# A minibinder against a Mesorhizobium GFA family protein

A methionine sits at the center of the site considered here, on a GFA family protein from Mesorhizobium. Its flexible, nonpolar side chain projects from a target helix and meets both the first and third helices of a 71-residue minibinder.

Target sequence: MAHEPIDTLGKATRHNMLVKAECSCGNVRYHRSADLMMVFGGGRDPQSLNFSCDRCKPSIKITLLEVHPEHLPKRLMIHKPMKVGGKIEWFVERFRG

Starting binder sequence: SRDLRQMFRNVEGFLRDVIRDGSPQERRQAQRIFDMLRDGLRRGLSVEQMMRILMEAMEMLYELTADNQRQ

Co-folded model of the target and the binder:
């Protein structure tokens, strides 16, 4: 039983959670909470995140996941944001656990 | 810079929470991260330079947290 709702990226980071973004078209991306926190803020509600640009924003479902190897794909890719030249760019790396 | 100050604000609350109620090792690492941010702001490091430093420091913090949870 959780002690408190995990309604900020900071709280999700304390529990080492992944943020799963599911587009209505079936596309799925996974993110580390800490990577998101560095760019969007630890006080930010994960459910309020916008994972697409203004003009290409599909309907997106956001889910917080604990890391359970038996429930995650063996070859999981993580998307992480970084500020490059004043813009947010997205990079992909393999999840190592 | 403006972006570096924003990054500080982005992680400040999380770091304060770890300092308040983390393990001794977690608190020391969180304090170190705070100091690195403050020094980077004073020296005028680029956001890109600071992000690379923070990524490694945060990974160390996660490893400490995972170790403590296995205890």
């Amino acid at each position: 039983m959780a002690h408190e709702p995990i309604d900020t990226l900071g709280k999700a980071t304390r529990h080492n959670m992944l943020v799963k973004a599911e587009c209505s078209c079936g596309n799925v991306r996974y993110h580390r909470s800490a990577d998101l926190m560095m760019v969007f803020g630890g006080g930010r509600d994960p459910q309020s995140l916008n994972f697409s640009c203004d003009r290409c924003k599909p309907s997106i479902k956001i889910t917080l996941l604990e890391v359970h190897p038996e429930h995650l794909p063996k070859r999981l890719m993580i998307h992480k944001p970084m500020k490059v030249g004043g813009k947010i760019e997205w990079f992909v790396e393999r999840f190592r656990g | 810079s403006r972006d570096l100050r924003q990054m500080f604000r982005n992680v400040e609350g999380f770091l304060r929470d770890v300092i308040r109620d983390g393990s001794p090792q977690e608190r020391r690492q969180a304090q170190r991260i705070f100091d690195m941010l403050r020094d980077g702001l004073r020296r005028g490091l680029s956001v890109e330079q600071m992000m690379r430093i923070l990524m490694e420091a945060m990974e160390m913090l996660y490893e400490l947290t995972a170790d403590n949870q296995r205890q």

Every structure and effect described here comes from computation, and none from measurement. The central methionine is target M38, with target R14 toward one edge of the site and target M82 toward another. Each candidate carries swaps in the binder and is compared with the parent sequence, the best design up to that point.

## The helical face around target R14 and M38

The first candidate carries V18T, at a helix 1 valine that rests against target R14. As modeled, the swap appears to leave binding unaffected, and it is not kept. Threonine only grazes R14, while binder Y62 leaves the side of target A34 and gains a hydrogen bond to the backbone of target G97. Close nonpolar contact at position 18 seems dispensable.

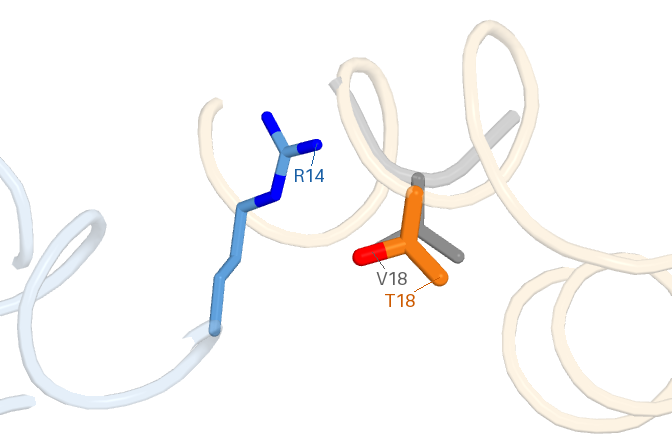
V18T beside target R14, with the old side chain in gray, the new one in orange and the target in blue. In every panel, a dashed line is a polar contact in that particular model; some don't hold up in repeat predictions, and the text doesn't count them.

F14D and Y62D replace two aromatic rings with carboxylates. Binder F14 lies against target G10, T13, R14 and M37, while Y62, on helix 3, meets target T13, N16 and A34 and hydrogen bonds to the A34 backbone. For predicted binding, the pair is severely detrimental. No reliable bound arrangement emerges. Short, charged groups are probably poor substitutes for broad rings, though the cost cannot be divided between the swaps.

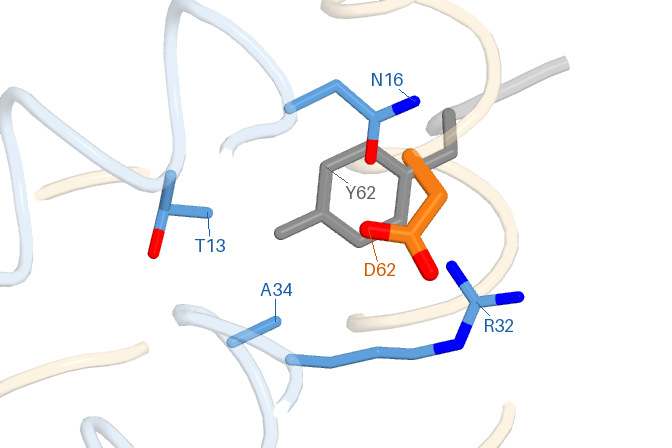
Y62D laid onto the parent's pose, near target T13, N16, R32 and A34.

V11S and L54M approach the central methionine from different helices: binder V11 touches target M37 and M38, and binder L54 touches M38. According to the prediction, this candidate binds about as well as the parent sequence, which stays. S11 scarcely reaches either methionine, but M54 holds on to M38 and binder M7 joins it. These flexible neighbors may make up for the lost valine contact.

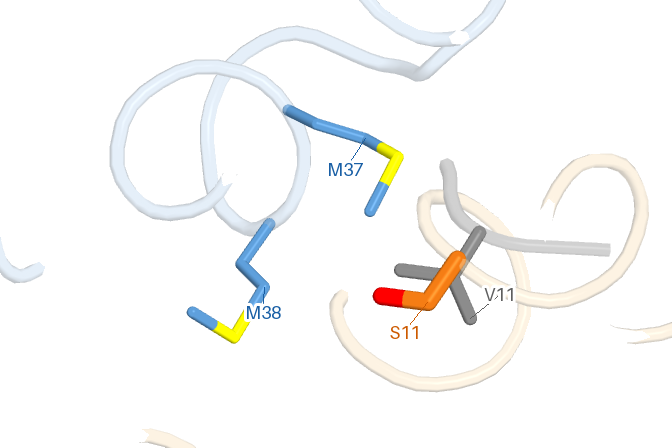
V11S beside target M37 and M38.

D3F and D17L exchange two helix 1 aspartates for hydrophobic residues. Binder D3 only brushes target K83, and D17 only brushes target R14. If these swaps go ahead, the parent sequence is expected to be by far the better binder. The candidate cannot be placed with confidence, and such faint original contacts do not explain why. Lost long-range attraction to the target's basic residues is one possibility.

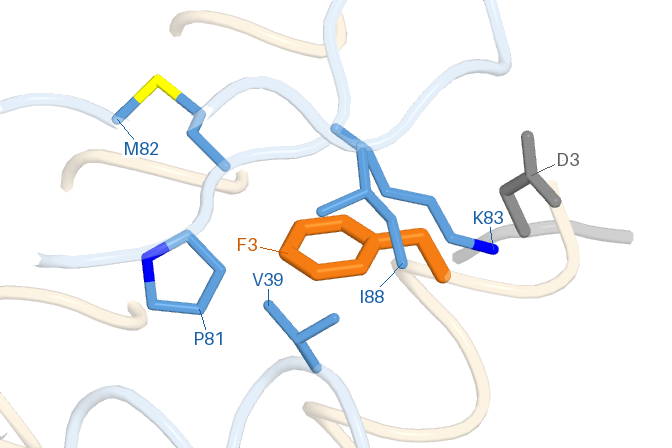
D3F laid onto the parent's pose, near target V39, P81, M82 and K83.

F14N removes the binder's ring from target G10, T13, R14 and M37, while M51K puts a charge where a helix 3 methionine leans on target M82. Set against the parent sequence, this candidate is predicted to be a much weaker binder. Its position on the target is uncertain. Both swaps make a nonpolar contact polar, and either could be responsible.

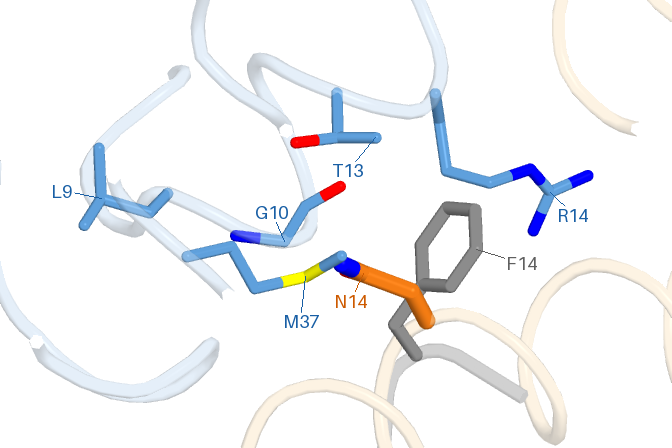
F14N laid onto the parent's pose, among target G10, T13, R14 and M37.

## The ends of helix 3 and the middle of helix 1

E48R and N68A lie toward opposite ends of helix 3, where neither original residue has a lasting contact with the target. Under these swaps, predicted affinity moves upward, and the candidate becomes the parent sequence. R48 now lies against target M82, while A68 remains free. Binder M58 loses its packing with target M38, as does Y62 with target A34. Arginine's long aliphatic stem can cover a methionine, and alanine favors a helix, so either swap may contribute.

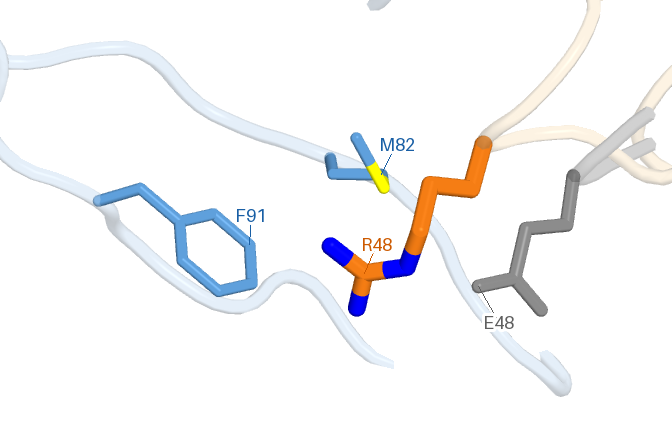
E48R near target M82 and F91.

Next come N10Y and Y62H. Binder N10 hydrogen bonds to the backbone of target M38 and V39, touches M38 and G41, and pairs its own backbone with that of G42. Binder Y62 meets target T13 and N16. In the model, the combination appears to impair binding greatly. No dependable complex results. A bulky tyrosine probably cannot reproduce the small amide's fit to the backbone, although the histidine may share the blame.

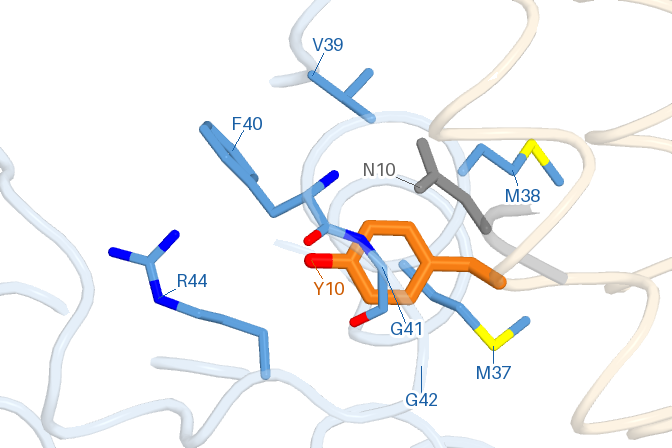
N10Y laid onto the parent's pose, beside target M38, V39, G41 and G42.

Another candidate pairs F14D with V47W, changing the ring that covers target G10, T13, R14 and M37 and a helix 3 valine that skims target M82 and K83. For binding, the computed effect is strongly detrimental. The binder finds no well-defined placement. Tryptophan may crowd its surroundings, but loss of F14 is the feature shared with two earlier large declines.

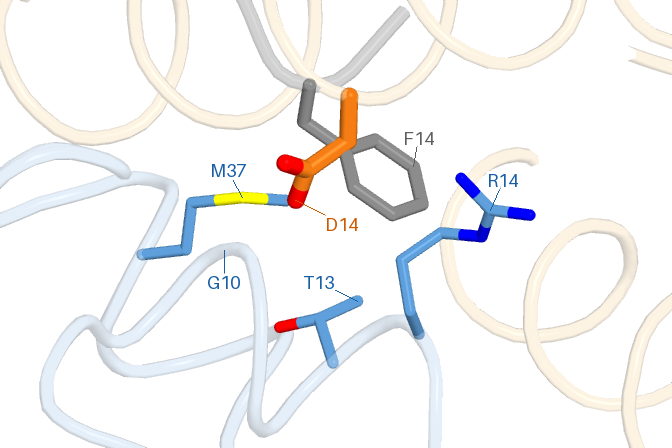
F14D laid onto the parent's pose, among target G10, T13, R14 and M37.

## The rim and the nonpolar center

D17S and V47Q alter binder residues with only glancing contacts, the first with target R14 and the second with target M82 and K83. The prediction has this candidate binding much like the parent sequence, so neither swap is retained. Q47 hydrogen bonds to the K83 backbone, S17 loses touch, and R14 trades its salt bridge with binder D21 for one with binder E26. Polar contacts at the rim compete with water, which may explain why rearranging them matters little.

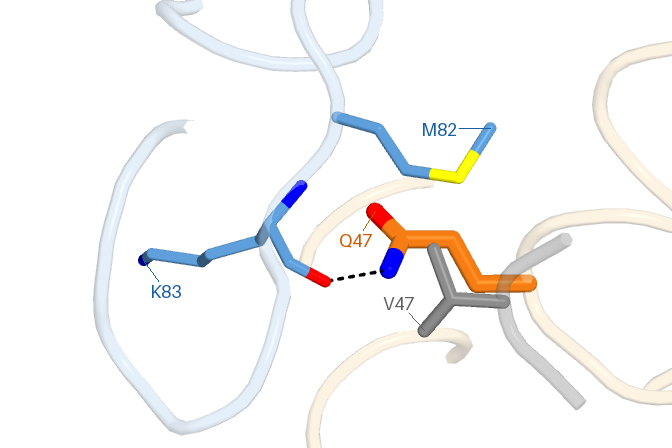
V47Q beside target M82 and K83.

L54E, made alone, places a carboxylate where the binder's leucine meets target M38. If it goes ahead, the parent sequence is predicted to remain the better binder. E54 still lies against M38, and binder D3 gains a hydrogen bond to the backbone of target G86. The likely cost is stripping water from a charge beside a nonpolar partner: a contact can persist while its chemistry becomes less favorable.

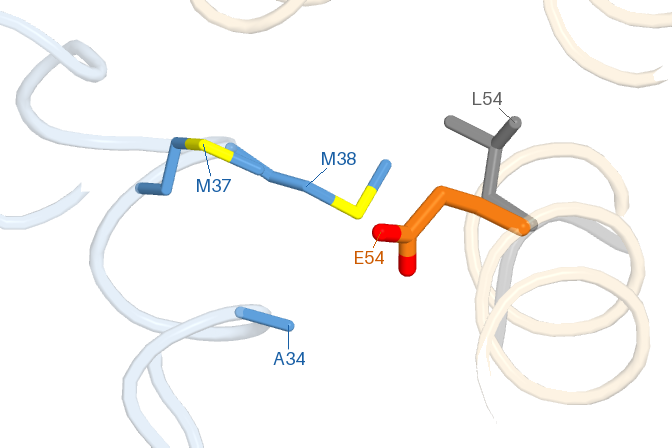
L54E near target A34, M37 and M38.

M7Q changes a helix 1 methionine that grazes target M38, and F14L substitutes a smaller hydrophobe for the ring over target G10, T13, R14 and M37. Set against the parent sequence, the candidate is a far weaker binder in the model. Its bound geometry is unresolved. Hydrophobicity alone may be insufficient at position 14, though the accompanying glutamine prevents a firm conclusion.

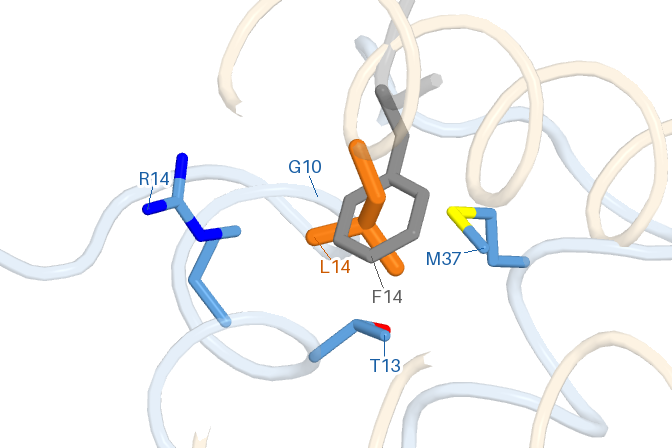
F14L laid onto the parent's pose, among target G10, T13, R14 and M37.

## Helix 3 beside target N16 and R32

Y62R replaces the binder tyrosine that rests on target T13 and N16. Under this swap, computed affinity rises, and R62 enters the parent sequence. It lies along target N16 and R32, and its backbone hydrogen bonds to N16. Binder M58 regains target M38, and binder T65 reaches N16. Because R62 sits close to the like charge of R32, the gain more plausibly reflects how helix 3 settles than any electrostatic attraction.

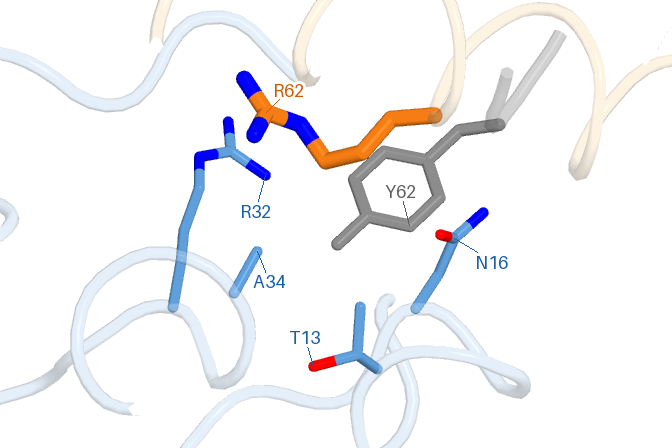
Y62R among target T13, N16, R32 and A34.

M51R and R62K change a binder methionine now touching target M38 and M82, together with the arginine beside target N16 and R32. The modeled pair appears to leave binding essentially unchanged and is set aside. R51 keeps M82, forms a salt bridge with target D35 and hydrogen bonds to the target P81 backbone, but approaches the positive charge of target K80. K62 touches N16 and bonds to the target G97 backbone. Binder M55, M58 and T65 lose contact with K80, M38 and N16 respectively, which may cancel the polar gains.

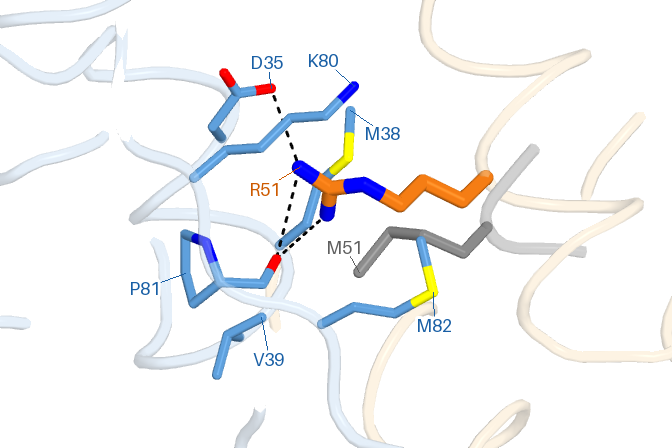
M51R among target D35, M38, K80, P81 and M82.

Q69T shortens a residue near the end of helix 3 that lightly contacts target R14 and H15. For predicted binding, the swap is neutral, and Q69 stays. Threonine makes no persistent contact, and binder M55 slips away from target M38. The glutamine apparently contributes little in this parent sequence.

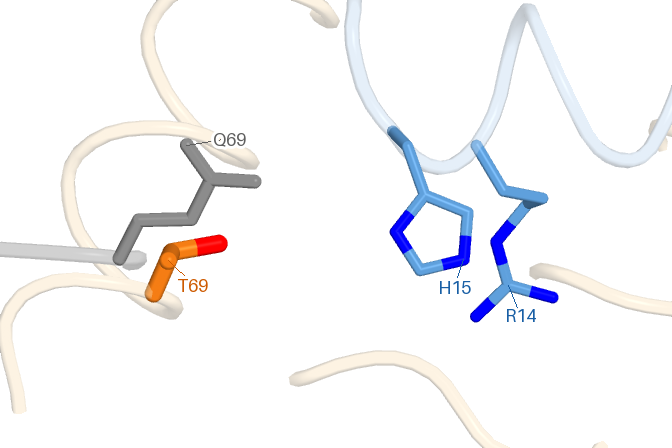
Q69T near target R14 and H15.

R62F puts an uncharged ring in place of the binder arginine that lies along target N16 and R32. According to the prediction, it binds about as well as the parent sequence, which keeps R62. F62 covers target T13 and N16, binder M55 shifts from target K80 to A34, and binder M58 and T65 release target M38 and N16. Position 62 thus seems to need no positive charge, with different large side chains finding comparable fits.

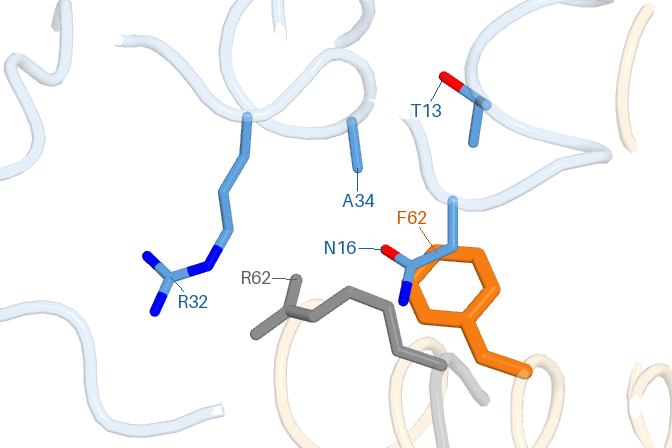
R62F among target T13, N16, R32 and A34.

## The flanks of target M38 and the binder's outer surface

D17E lengthens a binder acid that skims target R14, while L54F enlarges the binder leucine against target M38. If both go ahead, the parent sequence is expected to be roughly matched, so it stands. E17 remains marginal, F54 spans target A34 and M38, and binder M7 closes on M38. Binder M58 loses M38, while target N16 loses its hydrogen bond with R62 and its contact with T65. Taken with the earlier swaps, this suggests that position 54 tolerates nonpolar bulk more readily than a negative charge.

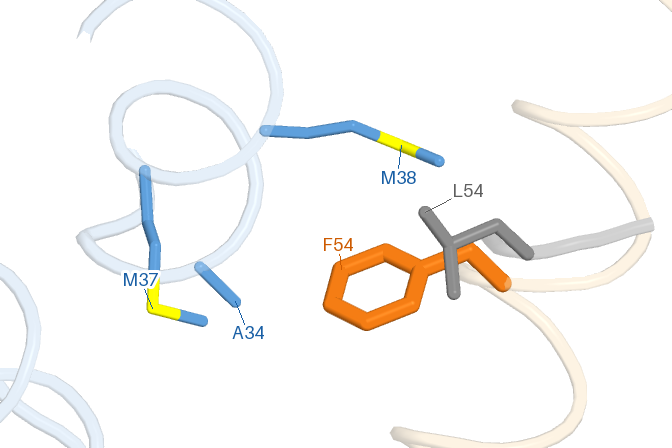
L54F near target A34, M37 and M38.

V11M lengthens the binder valine that touches target M37 and M38, and R62Y restores tyrosine where arginine meets target N16 and R32. Set against the parent sequence, this candidate is predicted to be a stronger binder, and both swaps are carried forward. M11 lies against M38. Y62 now contacts target R32, A34 and D35 and hydrogen bonds to D35 and K80. Binder M7 gains target M38 and V39, and binder D3 gains target K83. In exchange, binder M51 and M55 leave M38, and N10 loses its backbone bond to target G42.

This sequence differs only by V11M from the earlier parent that Y62R surpassed. The methionine therefore appears helpful when tyrosine occupies position 62, perhaps by seating the helices so that the hydroxyl finds new partners.

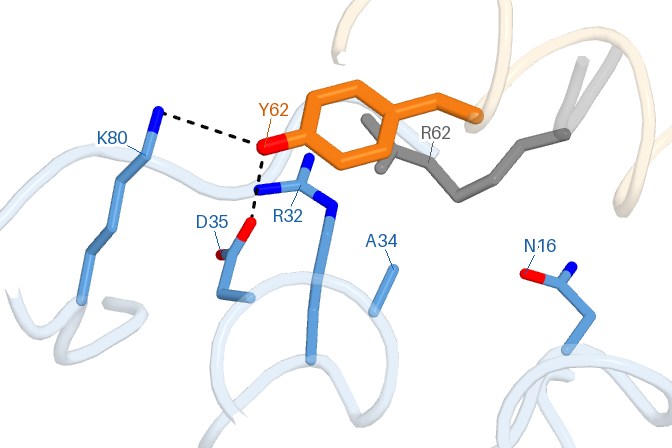
R62Y among target N16, R32, A34, D35 and K80.

Q49E adds a negative charge at a helix 3 position with no regular partner on the target. Under this swap, modeled affinity hardly moves, and the parent sequence is retained. E49 likewise makes no lasting contact, so its charge probably stays in water.

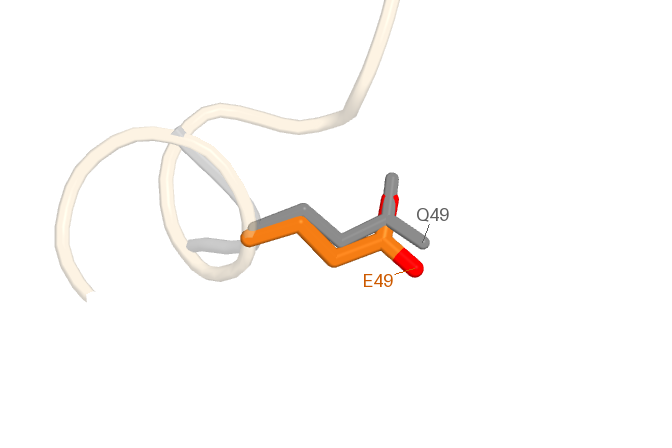
Q49E, with no target residue close enough to be drawn.

## The interface as a whole

The best design of the series is the candidate made with V11M and R62Y. It differs from the start by V11M, E48R and N68A, and it is predicted to bind far better, with a confidently modeled interface.

Final binder sequence: SRDLRQMFRNMEGFLRDVIRDGSPQERRQAQRIFDMLRDGLRRGLSVRQMMRILMEAMEMLYELTADAQRQ

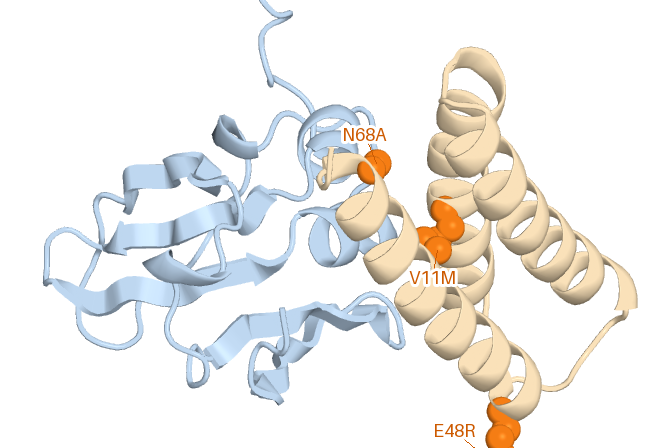
The final complex, with the target in pale blue, the binder in pale orange and the side chains that differ from the start as orange spheres.

The predictions favor a nonpolar enclosure for target M38, built here from binder M7, M11, L54 and M58, with M51 against target M82. On helix 1, they favor keeping the small amide of N10 against the target backbone and the ring of F14 over target G10, T13, R14 and M37. Every candidate lacking either falls sharply, although each also carries a second swap.

On helix 3, position 62 suits a large side chain: arginine or phenylalanine alongside V11, or, best of those tried, tyrosine alongside M11, where it hydrogen bonds to target D35 and K80. Binder T65 and Q69 extend the interface to target N16. R48 and A68 are favored as a pair, though neither holds a steady contact in the final complex.

The predictions disfavor an acid at position 54, smaller or polar replacements for F14, and making D3 and D17 hydrophobic together. Positions 18, 49 and 69 accept modest changes, and added polar contacts bring little predicted benefit when other contacts are lost in exchange.